Designing a nanobody against a Chloroflexota nucleotidyl transferase domain

The target is a polymerase nucleotidyl transferase domain-containing protein from Chloroflexota: MNPILQKLQSKAIADYCRRWQVVELAVFGSVLRDDFSDESDIDLLLTFDDSAQGTLYEYVLMKEEMEKFLSRDVDLIDRRALQRSKNRIRREDIEQTAKTIFT

The starting nanobody is: DVQLQASGGGSVQAGGSLRLSCVASQNIDIFLNMGWYRQVPGSQRERVALIGLKVAIYAGSVEGRFTISRDNAKNSIYLQMNNLKPEDSAVYYCRAVGETEYWGQGTQVTVSS

Predicted structure:
Amino acid sequence: MNPILQKLQSKAIADYCRRWQVVELAVFGSVLRDDFSDESDIDLLLTFDDSAQGTLYEYVLMKEEMEKFLSRDVDLIDRRALQRSKNRIRREDIEQTAKTIFT
Amino acid sequence: DVQLQASGGGSVQAGGSLRLSCVASQNIDIFLNMGWYRQVPGSQRERVALIGLKVAIYAGSVEGRFTISRDNAKNSIYLQMNNLKPEDSAVYYCRAVGETEYWGQGTQVTVSS
């Protein structure tokens, strides 16, 4: 199993999601494919609780925490923002290939 | 093993100021983040402020009055609390997230009218 995926399935991730009001965390992109490398970013798709009110500062802190935990650059995507994207091909590819890690 | 020592609590009149300190037994660079929480008896601990590498965030009830800061050379974080109100009375806890969660012993803040 990919070491990044092993870390993402840990208790620390459940704690992270609880602390940041994330009700679903999924991974997508190269981490799930054979072309994943040590230089690849980790792409994460997050669904927030309806009561969550994130600011830009909260996003930066969430990103910092995950990057430090994984020792990798990450890209955090809000599922609601993905669903509003005009790039239908990318949106559908992500939604169809994303692997849910935490609910 | 990580130990956190919180200090700086006390009694003040409304409108007063206090500065809390939290000293870690290790370099605070190892933590994913640090922060301050508070608790009144019979309630859950509530987040007051968090600090990461670049940014800090605050609970709405304290924004503009409290400032969290870090001093890596002293392995410490601080909470400057200005314009204190009676509803700020609580036990304040320092917290660090690393391999697990680490909590300091609380320091009591009491604000009288």

The site comprises the target's helical residues Asp15, Arg19, Trp20, Tyr57, Glu58, Val60, Leu61, Glu64, Glu65, Lys68 and Phe69, with Gln21 and Gln53 in loops. Numbering is sequential along each chain, and mutations always belong to the binder. Each candidate modifies the parent sequence, the best design so far. Structures and binding effects are computed, not measured, and reflect a prediction model's assessment of the interface.

The starting nanobody has no reliable pose, so its contacts are unknown. What does G52K+L53S do in CDR2?

Result: It is expected to reduce affinity. The pose remains uncertain, leaving no contacts to explain why.

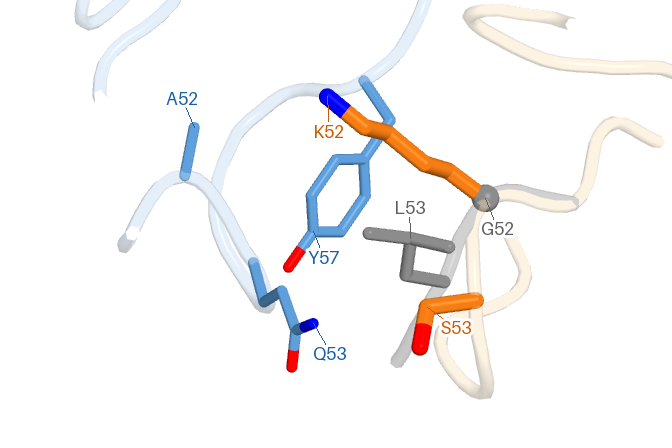
G52K+L53S near target Gln53 and Tyr57, with old side chains gray, new ones orange and target residues blue. Only one of the repeated predictions is pictured each time, with dashes for its possible hydrogen bonds; only those that persist from model to model count as bonds in the text.

How about N33P+L53Y, changing CDR1 and CDR2 residues whose partners are likewise unknown?

Result: This pair is also expected to reduce affinity. Again no dependable pose emerges, and the parent sequence stays.

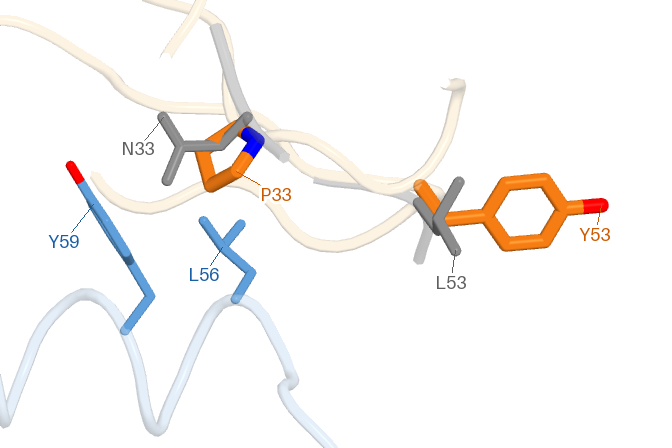
N33P+L53Y near target Leu56 and Tyr59.

What if D29S+L32V shortens two CDR1 side chains, neither with established contacts?

Result: The change is expected to enhance affinity greatly, and both mutations are carried forward. A pose now emerges, with binder Val32 against target Glu64, Glu65 and Lys68, and binder Ser29 grazing that lysine. Valine may fit this helix well, or shedding a negative charge may help near its glutamates.

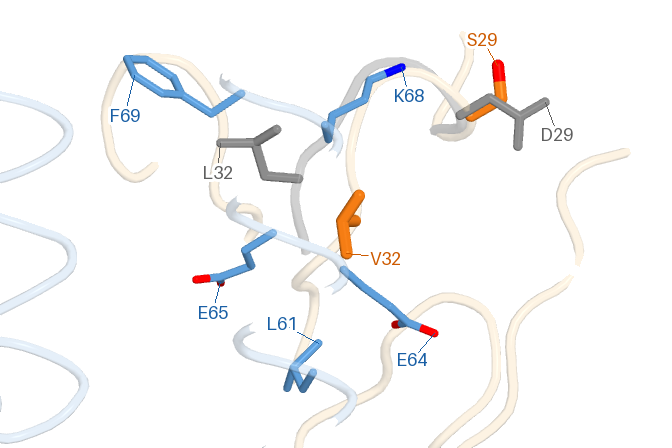
D29S+L32V with target Glu64, Glu65 and Lys68.

Binder Val32 lies against those three residues, while Gly52 brushes target Leu61 and Glu64. What follows from V32L+G52S?

Result: A large reduction in affinity is expected, and the pose becomes unreliable. Position 52 may lack room for a side chain, though the pair does not isolate this.

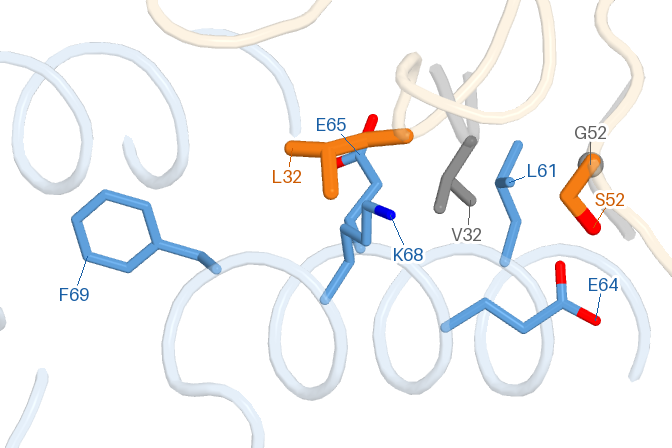
V32L+G52S with target Leu61, Glu64 and Lys68.

Binder Asn33 touches target Leu61 and hydrogen-bonds to Glu65; binder Ile57, in CDR2, meets target Tyr57, Glu58 and Leu61. How does N33S+I57V fare?

Result: It is expected to reduce affinity. The valine keeps its partners and the serine still bonds to target Glu65, but no longer reaches Leu61. Binder Val32 gains target Phe69, while it and binder Leu53 lose packing against target Glu64, suggesting a looser fit.

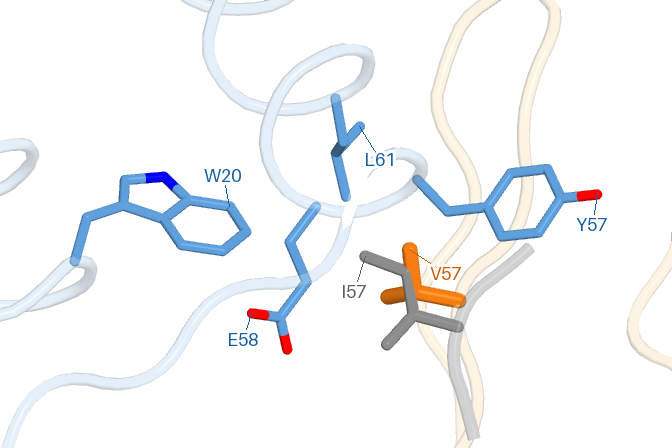
I57V with target Tyr57, Glu58 and Leu61.

Binder Ser29 grazes target Lys68, and CDR2 residues Leu50, Val55 and Ile57 all contact target Leu61. What happens with S29T+L50M+V55I+I57L?

Result: These mutations are expected to reduce affinity sharply, leaving no trustworthy pose. Each is conservative, but reshaping several side chains around one leucine may spoil their joint fit.

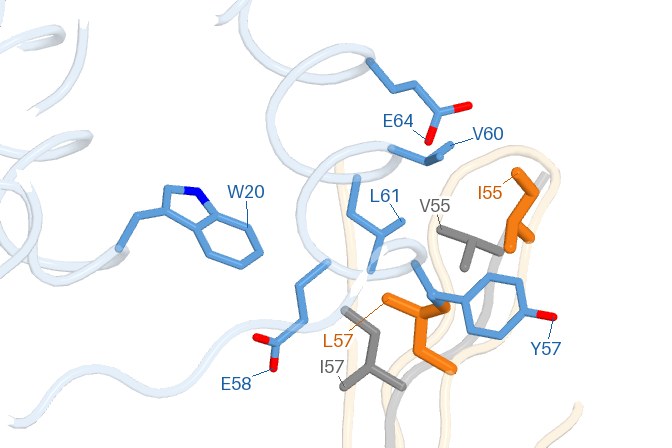
V55I+I57L with target Tyr57, Val60 and Leu61.

Binder Leu53 bonds through its backbone to target Glu64, and binder Val55 covers target Tyr57, Val60 and Leu61. In CDR3, Glu99 skims target Ala12 and Glu101 rests on target Arg19. What would L53N+V55W+E99I+E101W do?

Result: Affinity is expected to fall steeply, and the binder cannot be placed reliably. The tryptophans may be too bulky, and losing an acid beside target Arg19 may also cost.

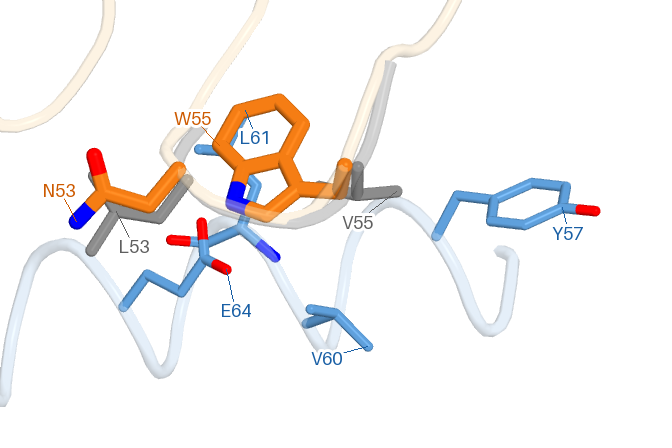
L53N+V55W with target Tyr57, Val60 and Glu64.

Binder Val32 sits on target Glu64, Glu65 and Lys68, while binder Asn33, Leu50 and Ile57 share target Leu61. Where does V32L+N33G+L50N+I57T lead?

Result: It is expected to reduce affinity greatly, and the pose is unresolved. Glycine and polar replacements plausibly strip cover from the hydrophobic target Leu61.

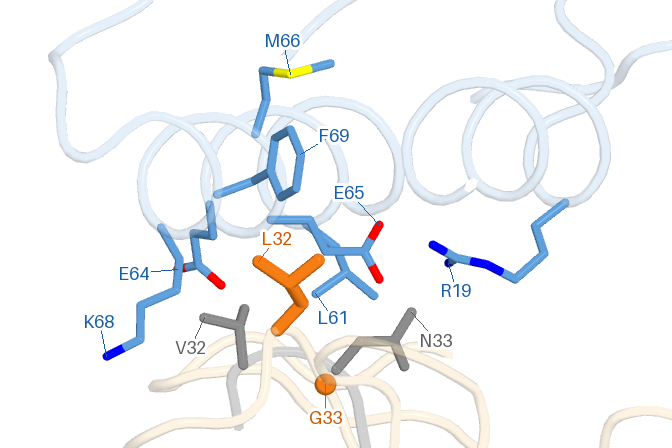
V32L+N33G with target Leu61, Glu65 and Lys68.

What about N33S+V55T, given that binder Asn33 meets target Leu61 and Glu65, and binder Val55 meets target Tyr57, Val60 and Leu61?

Result: Affinity is expected to remain about the same, so the parent sequence stands. Binder Ser33 keeps the bond to target Glu65. Binder Thr55 retains target Val60 and trades its other packing for hydrogen bonds to target Glu64, perhaps offsetting the lost contacts.

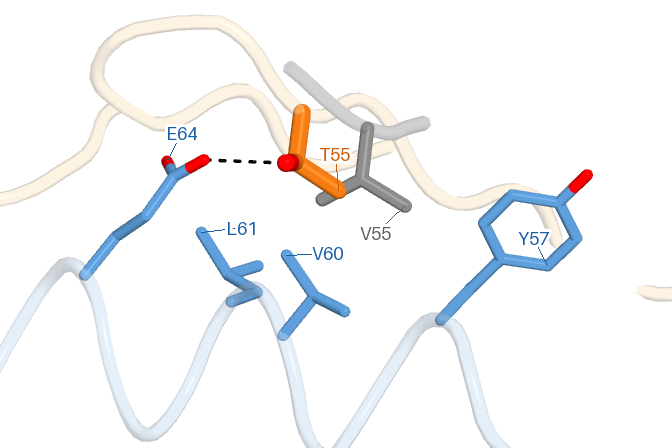
V55T with target Val60 and Glu64.

Binder Val55 has those same partners, and Arg95 in CDR3 just reaches target Arg19. How does V55T+R95L compare?

Result: This candidate is expected to enhance affinity and becomes the parent sequence. Binder Leu95 lies against target Arg19, and binder Thr55 against target Tyr57 and Leu61. Binder Arg47 and Leu50 gain target Trp20, and binder Asn33 bonds to the backbone of target Leu61, although binder Lys54 loses its bond to target Glu64. Relieving repulsion between the arginines is a plausible explanation, but neither mutation is tested alone.

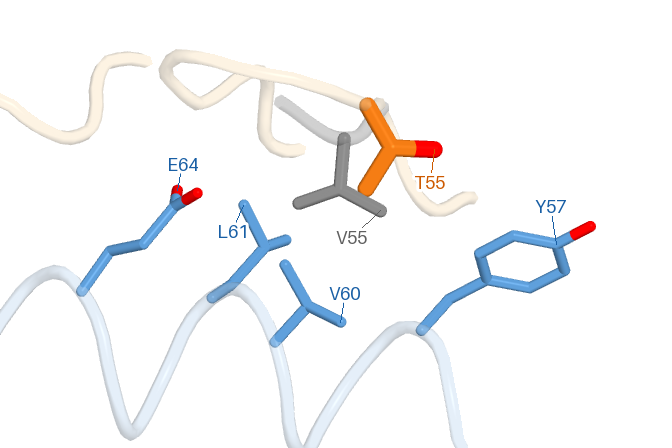
V55T with target Tyr57 and Leu61.

Binder Ile30 and Val32 touch target Lys68, binder Asn33 bonds to target Leu61 and Glu65, and binder Glu101 now forms salt bridges with target Arg18 and Arg19. What comes of I30F+V32L+N33D+E101D?

Result: The set is expected to reduce affinity severely, with no credible pose. Aspartate at binder position 33 may repel target Glu65.

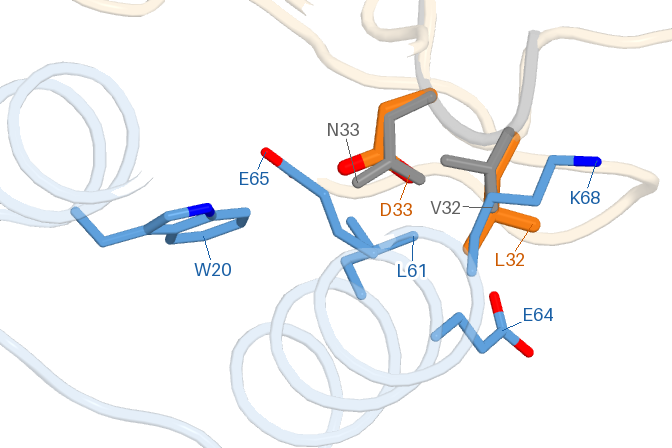
V32L+N33D with target Leu61, Glu64 and Glu65.

Binder Gly52 lightly contacts target Leu61 and Glu64, while binder Glu101 reaches those arginines beside target Asp15. What does G52E+E101D bring?

Result: Much lower affinity is expected, and the placement turns uncertain. The new glutamate may crowd and repel target Glu64, while the shorter aspartate may reach the arginines poorly.

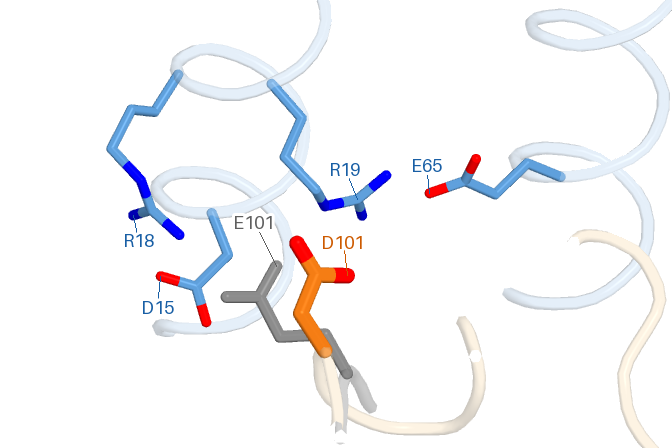
E101D with target Asp15, Arg18 and Arg19.

Binder Leu53 packs against and bonds to target Glu64, and binder Ile57 spans target Trp20, Tyr57, Glu58 and Leu61. How is L53D+I57L received?

Result: It is expected to leave affinity essentially unchanged and is not kept. Binder Leu57 preserves those contacts, while Asp53 only grazes target Glu64. A new bond from binder Arg47 to the backbone of target Arg19 may compensate.

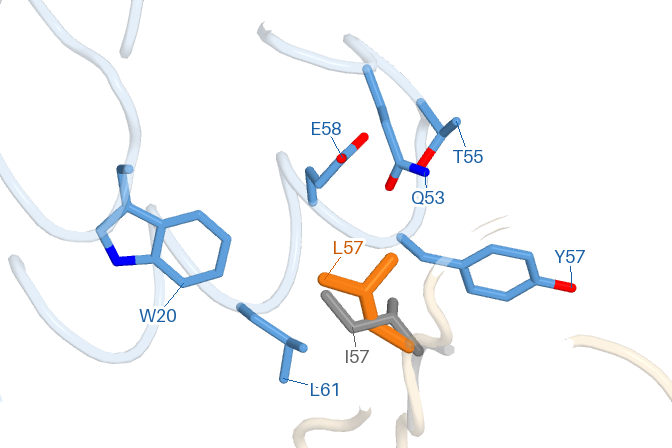
I57L with target Trp20, Tyr57 and Leu61.

Binder Val32, Asn33 and Leu53 line the target helix from Leu61 to Lys68, and binder Ile57 reaches target Trp20. What is the effect of V32Y+N33F+L53V+I57V?

Result: It is expected to reduce affinity greatly. Binder Tyr32 touches target Glu65 and Lys68, and binder Phe33 meets target Trp20 and Glu65 without asparagine's hydrogen bonds. Binder Val53 has no stable partner, and Val57 loses target Trp20. The lost bonds probably outweigh new ones from the binder framework to target Arg19.

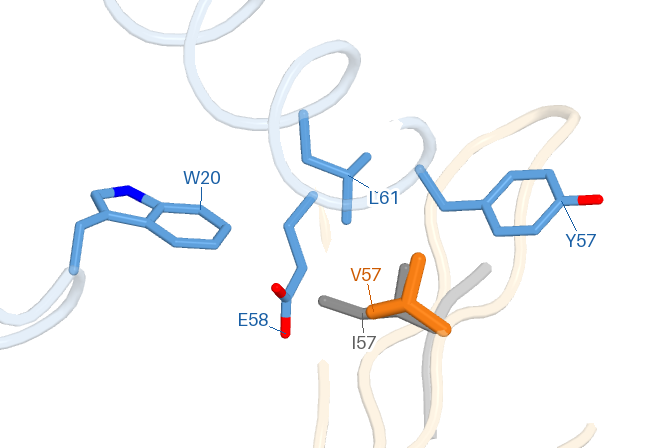
I57V with target Trp20, Tyr57 and Glu58.

Binder Val32 and Asn33 share target Glu65, binder Leu95 rests on target Arg19, and binder Glu99 skims target Ala12 and Phe69. What about V32L+N33D+L95P+E99L?

Result: A steep drop in affinity is expected, with no settled pose. Aspartate may again repel target Glu65, and proline could distort the base of CDR3.

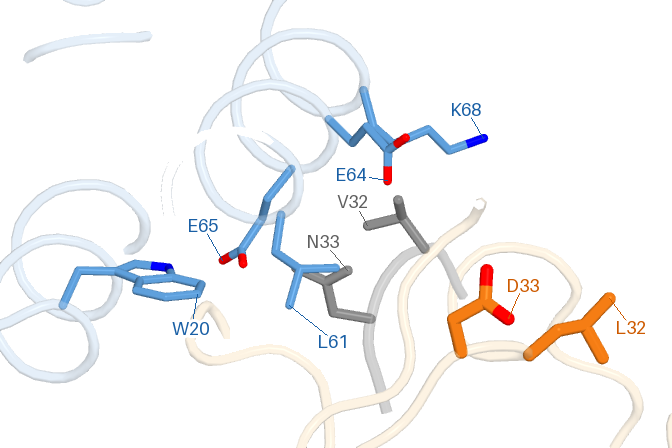
V32L+N33D with target Glu64, Glu65 and Lys68.

Binder Val32 and Leu53 both contact target Glu64, while binder Leu50 and Ile57 share target Trp20 and Leu61. How does V32L+L50V+L53D+I57V fare?

Result: It is expected to enhance affinity, and all four mutations are kept. Both new valines preserve their positions' contacts. Binder Leu32 meets target Glu65, Lys68 and Phe69, with a backbone hydrogen bond to the lysine. Binder Asp53 forms a salt bridge with that lysine too, perhaps outweighing its closeness to the negative target Glu64. Binder Lys54 regains its backbone bond to that glutamate, while Asn33 loses its bond to target Leu61. Three of these mutations appear in discarded candidates, so their value seems to depend on their neighbours.

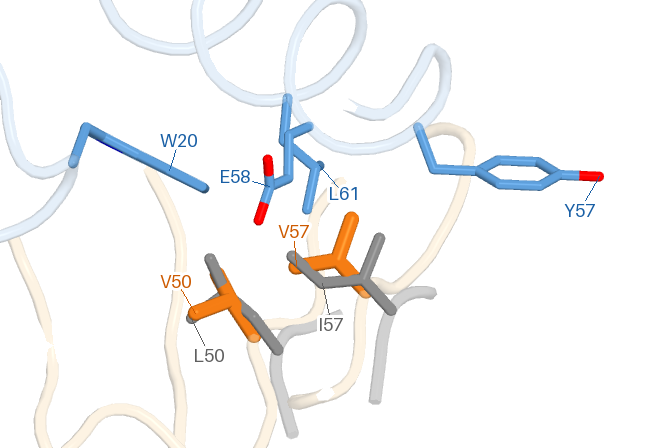
L50V+I57V with target Trp20, Tyr57 and Leu61.

This candidate is the best overall, with predicted affinity far above the start and a confidently modelled interface. It carries D29S+L50V+L53D+V55T+I57V+R95L, position 32 having returned to leucine: DVQLQASGGGSVQAGGSLRLSCVASQNISIFLNMGWYRQVPGSQRERVAVIGDKTAVYAGSVEGRFTISRDNAKNSIYLQMNNLKPEDSAVYYCLAVGETEYWGQGTQVTVSS

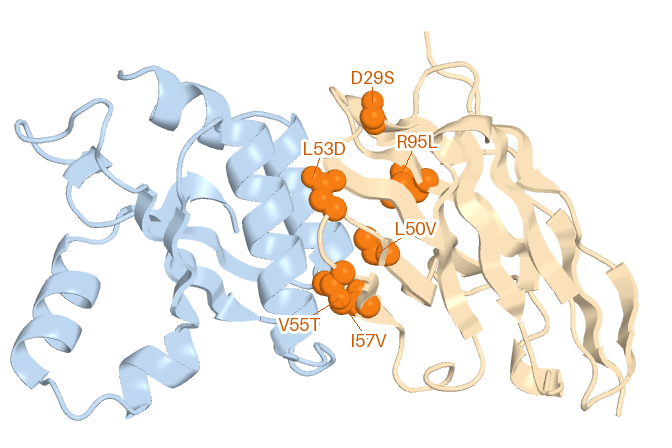
The final complex, with the target pale blue, the binder pale orange and side chains that differ from the start as orange spheres.

What, then, does this target want? The predictions favor compact CDR2 side chains over the hydrophobic patch of target Trp20, Tyr57, Val60 and Leu61, here binder Val50, Thr55 and Val57. Along the charged stretch of helix, they favor valine or leucine at binder position 32, depending on context, and binder Asn33 bonding to target Glu65. The backbones of binder positions 53 and 54 hold target Glu64, and binder Asp53 can pair with target Lys68.

Around target Arg19, the favored design offers a salt bridge from binder Glu101, packing from Tyr37 and Val97, and an uncharged position 95. Binder framework residue Arg47 links target Arg19, Trp20 and Glu58.

The predictions disfavor replacing binder Gly52, placing an acid or aromatic ring at 33, introducing proline at 33 or 95, putting tryptophan at 55 or 101, and shortening Glu101. Because every candidate combines mutations, each of these cautions remains an inference.